The starting design is an 89-residue minibinder that lays its second and third helices against a bacterial DUF1810 domain-containing protein.

Starting design: QSKLTAEEMAQMKAMMKALMKALKKKQKKRRRRKHHHHHHHSHQQFQFLIDLLKEALADMDGPDAADNPDLQDDLKDVPFQVYMQMLAQ

Target: MSTDRFLTAQAKPHAGYATALRELRAGEKVSHWIWYIFPQLAGMGRSDVAIRFALDDADEAREYLAEPTLRARLTEAVATVHTQMQPPRSIPLRTLMGGGIDAMKLVSSLTLFEYVSRGNPDCSTLLAHAEAVLAVATVQGYPRCAFTLAALARG

From helix 2, the binder's Phe48 and Leu52 cover a hydrophobic patch around target Met104, and its Glu55 reaches target Arg94. Helix 3 runs past target Trp35, Lys105 and the loop from Gly43 to Ser47, ending near target Phe147. All structures and outcomes here are computed predictions that no measurement has checked. Each mutant is made from, and compared with, the working design, meaning the best so far.

## Mutant 1: E55Q

Does E55Q improve or worsen predicted binding?

It worsens it. Binder Glu55, in helix 2, forms a salt bridge with target Arg94, rests on Gly99 and hydrogen-bonds to the Gly100 backbone. Glutamine retains only a hydrogen bond to Arg94, and binder Gln45 leaves target Pro143. The two side chains are nearly the same shape, so the missing charge probably explains the decline.

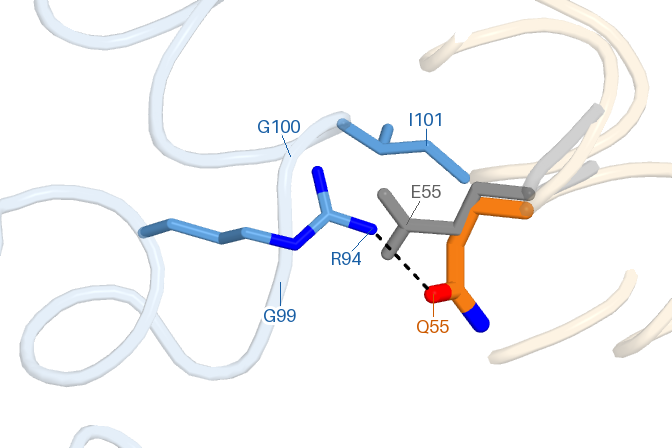
E55Q beside target Arg94, Gly99 and Gly100, with the old side chain gray, the new one orange and target residues blue. Only one of the repeated predictions is pictured each time, with dashes for its possible hydrogen bonds; the text counts only contacts that most of the models share.

## Mutant 2: D73S+D77G

Is D73S+D77G expected to weaken or strengthen binding?

It weakens predicted binding greatly, and the binder has no reliable placement. In helix 3, Asp73 ordinarily lies against target Trp35, Ser47 and Val49. Binder Asp77 hydrogen-bonds to target Trp35, Ser47 and the loop backbone, and pairs with Lys105. Glycine can offer none of these side-chain bonds and tends to loosen helices, but the two swaps cannot be judged separately.

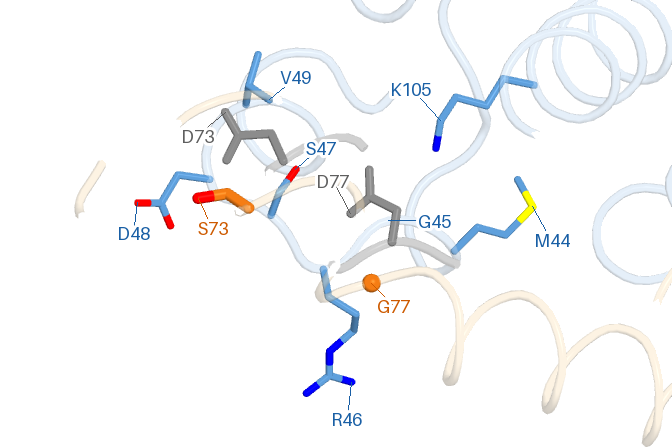
D73S+D77G near target Arg46, Ser47, Val49 and Lys105.

## Mutant 3: Q45N+Q85H

Is Q45N+Q85H predicted to bind less well than the working design?

Yes, weaker binding is predicted. In helix 2, the shorter Asn45 gives up Gln45's contact with target Pro143. In helix 3, His85 keeps Gln85's contact with target Cys145 and adds Met104. Binder Leu49 also reaches Met104, but binder Phe48 loses target Tyr142, and binder Gln81 loses its hydrogen bond to target Gln40. Either swap could be disturbing these neighbors.

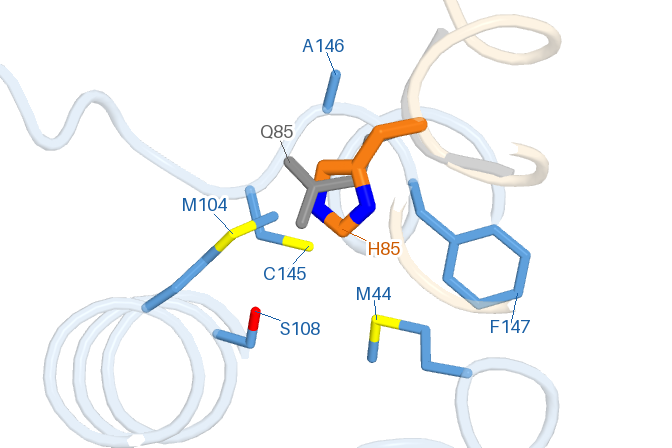
Q85H near target Met104, Cys145 and Phe147.

## Mutant 4: D77G+Q85H

Is D77G+Q85H predicted to gain or lose affinity?

It loses a great deal of predicted affinity, and the model cannot settle on a pose. Mutant 3 stays docked with His85, whereas both mutants with Gly77 lose their footing. That points to the removal of binder Asp77's polar network, although D77G is never tested alone.

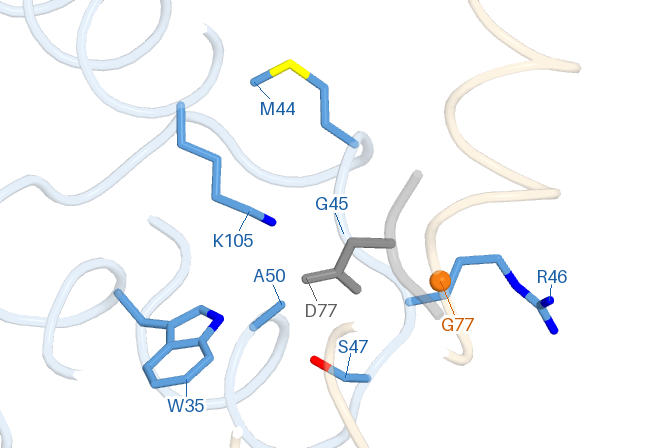
D77G near target Trp35, Arg46, Ser47 and Lys105.

## Mutant 5: Q85R

Should I expect Q85R to boost binding?

No, expect a decline. Binder Arg85 trades glutamine's contact with target Cys145 for one with Met104, while binder Gln81 gains a hydrogen bond to the target's Met44 backbone. Like histidine, arginine is bulkier than glutamine and may fit poorly beside the hydrophobic Met104, though the contacts give no clear cause.

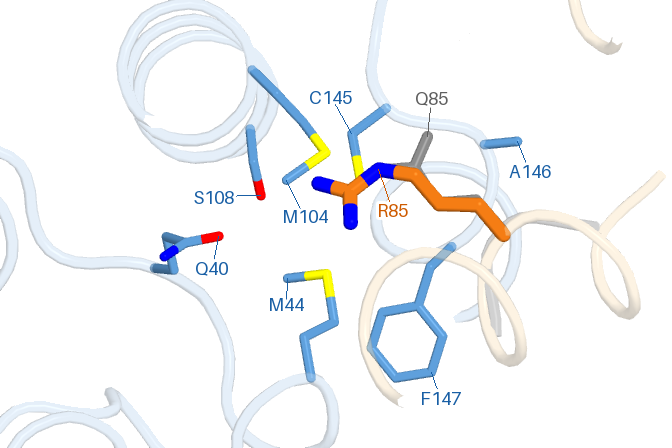
Q85R near target Met104 and Cys145.

## Mutant 6: E55I+Q89R

Does E55I+Q89R improve or worsen modelled binding?

It worsens it sharply, leaving no trustworthy pose. Isoleucine at binder position 55 can neither pair with target Arg94 nor hydrogen-bond through its side chain to Gly100. Gln89, at the binder's tip, only grazes target Ala146. E55I is thus the likelier cause, but the added arginine may contribute.

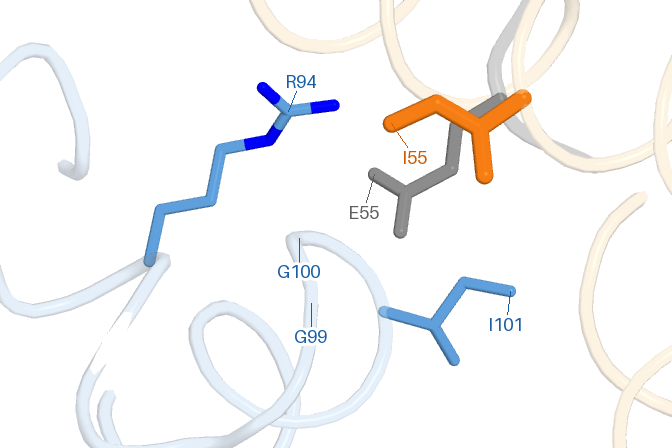
E55I near target Arg94, Gly99 and Gly100.

## Mutant 7: D70E

Is D70E predicted to weaken or strengthen binding?

Neither; predicted binding holds steady. Binder Asp70, early in helix 3, rests against target His32. The longer glutamate keeps that contact and adds a hydrogen bond to it. At this edge of the site, the bond may be worth little more than the bonds to water it replaces. Asp70 stays.

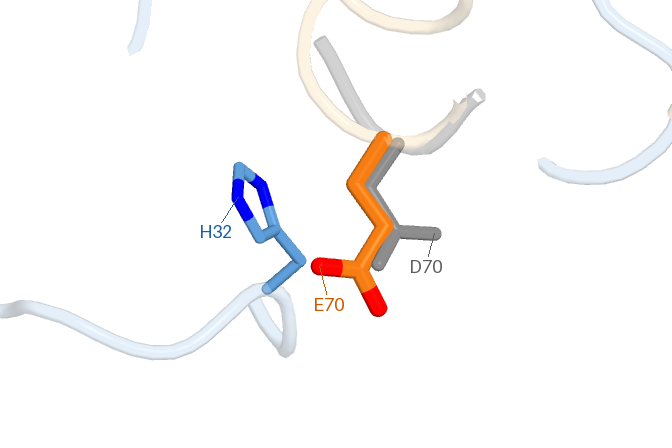
D70E beside target His32.

## Mutant 8: D77F

Would D77F be expected to bind less well than the working design?

Yes, weaker binding is expected. Binder Phe77 packs against target Trp35, Met44, Ile101, Met104 and Lys105, but forfeits aspartate's hydrogen bonds and salt bridge. The binder shifts, and among other changes its Asp74 leaves target Trp35 while its Asp73 gains a hydrogen bond there. Hydrophobic packing seems unable to replace a carboxylate surrounded by hydrogen-bond donors, a reading that also fits the glycine mutants.

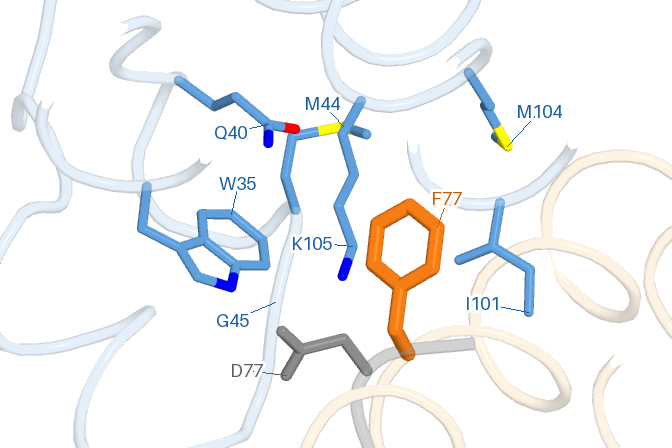
D77F among target Trp35, Met44, Ile101, Met104 and Lys105.

## Mutant 9: F80Q

Does F80Q gain or lose affinity in the model?

It gains predicted affinity and becomes the working design. Binder Phe80, in helix 3, lies across the target loop from Gly43 to Arg46. Glutamine still touches Met44 and Arg46 and now hydrogen-bonds to the Gly43 backbone, while binder Asp77 gains packing against target Lys105. A glycine-rich loop leaves its backbone accessible, which plausibly suits an amide better than an aromatic ring.

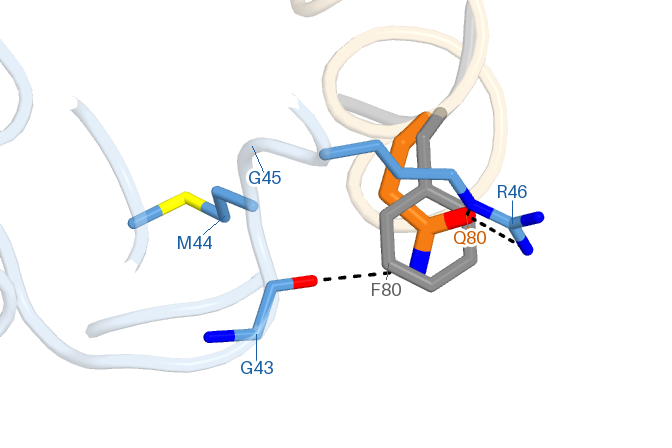
F80Q against target Gly43, Met44, Gly45 and Arg46.

## Mutant 10: E55M

Should I expect E55M to boost binding?

No, a decline is predicted. Binder Met55 is long enough to touch target Arg94 and Gly100, but makes neither the salt bridge nor the backbone hydrogen bond. As with glutamine, reach without charge appears insufficient.

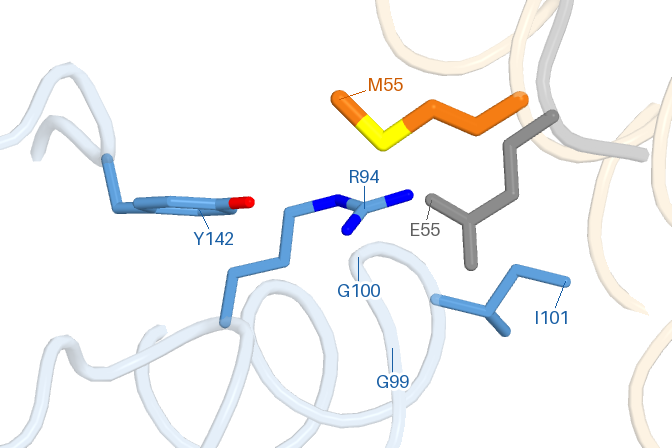
E55M near target Arg94, Gly100 and Ile101.

## Mutant 11: Q1K+E55S

Does Q1K+E55S improve or worsen predicted binding?

It worsens it by a wide margin. The binder's first residue, Gln1, only brushes target Asp48, and lysine makes no lasting contact. Binder Ser55, short and uncharged, scarcely reaches target Arg94. The other mutants at position 55 make the lost glutamate the main suspect, though Q1K's share is unknown.

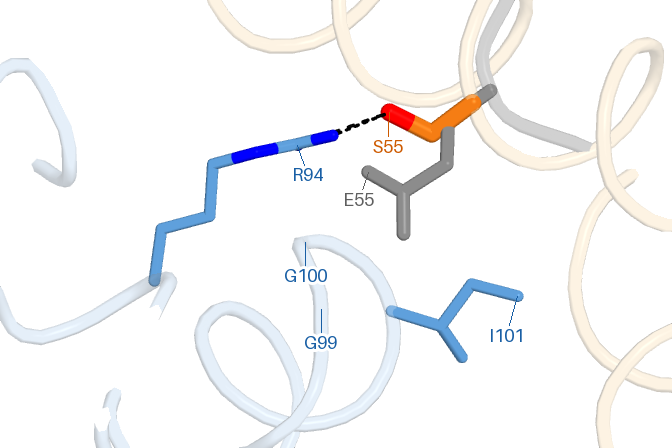
E55S near target Arg94, Gly99 and Gly100.

## Mutant 12: Q44A

Is Q44A expected to weaken or strengthen binding?

Neither; it is predicted to hold level. Binder Gln44, in helix 2, hydrogen-bonds to the backbone of target Thr138 and touches Gly141. Alanine loses both contacts, suggesting that these peripheral interactions contribute little. The swap is not kept.

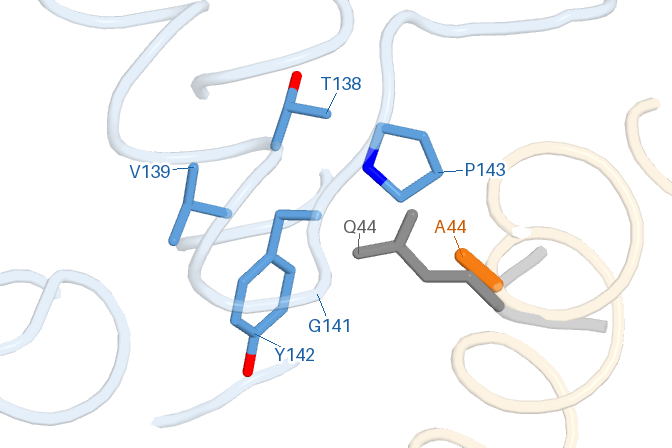
Q44A near target Thr138 and Gly141.

## Mutant 13: Q44F

Is Q44F predicted to bind less well than the working design?

No, comparable binding is predicted. Binder Phe44 finds no stable partner, and binder Gln45 loses a hydrogen bond to the target's Arg144 backbone. With small and large replacements both tolerated, position 44 appears to matter little. Glutamine remains.

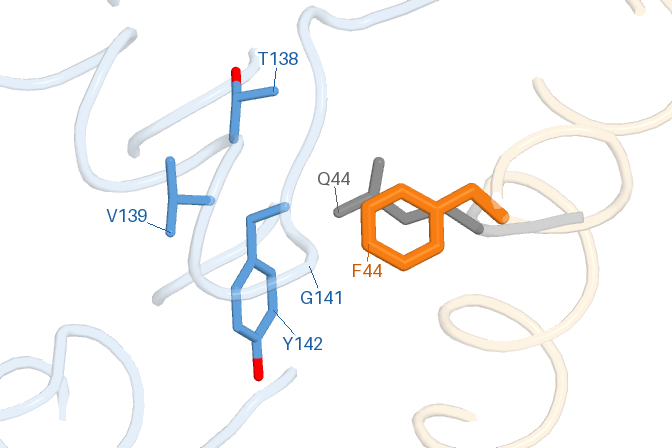
Q44F near target Thr138, Gly141 and Tyr142.

## Mutant 14: L52V+Q89M

Is L52V+Q89M predicted to gain or lose affinity?

It gains predicted affinity, and both swaps join F80Q in the working design. In helix 2, Val52 touches the same target residues as leucine: Gly100, Ile101 and Met104. Binder Met89, like glutamine, just skims target Ala146, and binder Gln45 loses its contacts with target Pro143 and Arg144. The smaller valine might seat more snugly, but the contacts do not explain the gain, and neither swap can be credited alone.

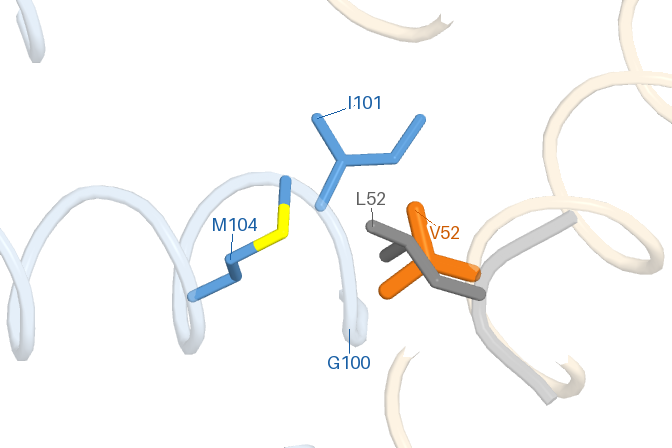
L52V against target Gly100, Ile101 and Met104.

## Mutant 15: K76R+Q81M

Should I expect K76R+Q81M to boost binding?

No, expect about the same binding. In helix 3, Arg76 rests on target Ser47 just as lysine does. Binder Met81 gives up glutamine's hydrogen bonds to target Gln40, Ser108 and Met44, but keeps the packing on Met44 and Met104 and adds Lys105. Elsewhere, binder Gln1 engages target Asp48 and binder Ala88 leaves target Phe147. Gains and losses may cancel, and neither swap is carried forward.

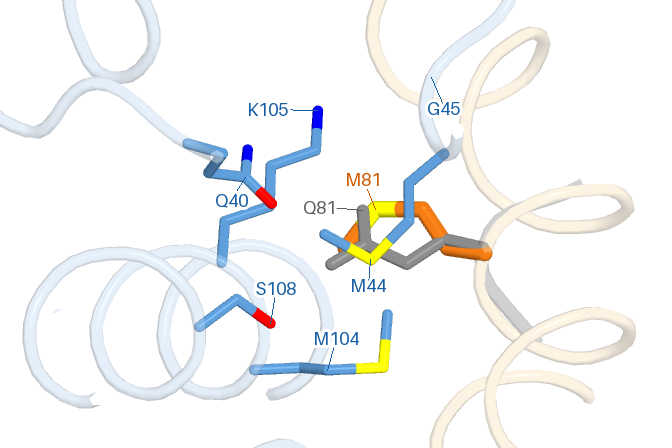
Q81M among target Gln40, Met44, Met104, Lys105 and Ser108.

## Mutant 16: K3P

Does K3P improve or worsen modelled binding?

Neither; it looks neutral in the model. Position 3 lies in the binder's opening loop, where neither lysine nor proline holds a contact with the target. Proline's rigidity probably has little to disturb there. Lys3 stays.

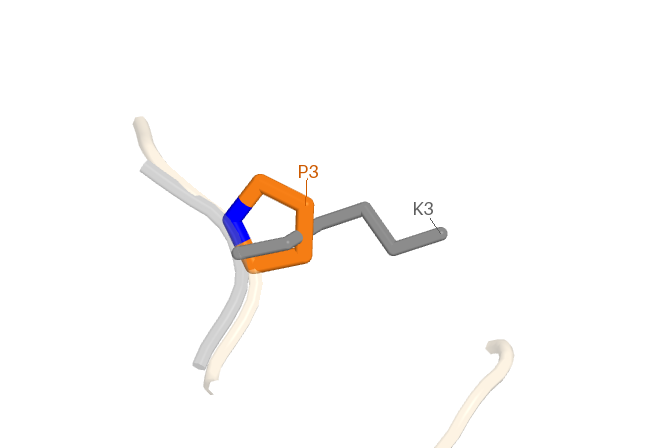
K3P, with no target residue close enough to be drawn.

## What the target wants

The best design overall is mutant 14, which carries L52V+F80Q+Q89M. It is predicted to bind far better than the starting design, and its interface is modelled with confidence.

Final design: QSKLTAEEMAQMKAMMKALMKALKKKQKKRRRRKHHHHHHHSHQQFQFLIDVLKEALADMDGPDAADNPDLQDDLKDVPQQVYMQMLAM

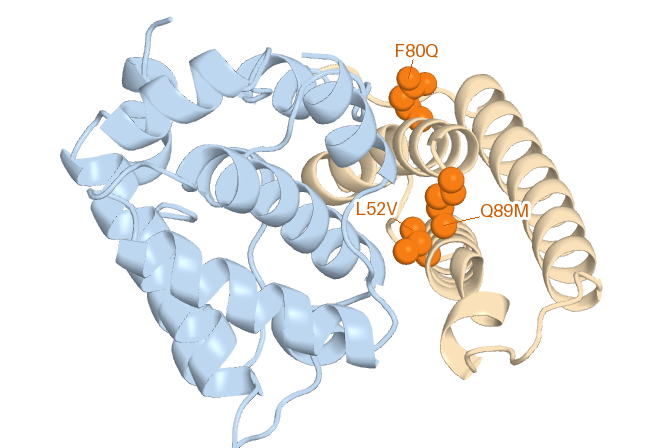
The final complex, with the target pale blue, the binder pale orange and the side chains that differ from the start as orange spheres.

The predictions favor two acidic anchors on the binder: Glu55, facing target Arg94 and the Gly100 backbone, and Asp77, among target Trp35, Ser47 and Lys105. Every mutant that replaces either is predicted to bind more weakly. At binder position 80 the predictions favor glutamine over phenylalanine, apparently because it can hydrogen-bond to the target's loop. In the final model it bonds to both Gly43 and Arg46.

Hydrophobic side chains appear to belong where binder Phe48, Val52 and Val78 cover the patch around target Ile101 and Met104, and where binder Met84 and Ala88 meet target Phe147. Among these, only position 52 is varied, and valine's advantage is seen only together with Met89. Binder Asp73 and Asp74 flank target Trp35, with Asp74 also pairing with Lys105, though neither is tested alone.

Binder positions 3, 44 and 70 tolerate the swaps tried, as do 76 and 81 when changed together. The predictions argue against removing either acidic anchor, even in exchange for hydrophobic packing, and against arginine, and possibly histidine, in place of binder Gln85.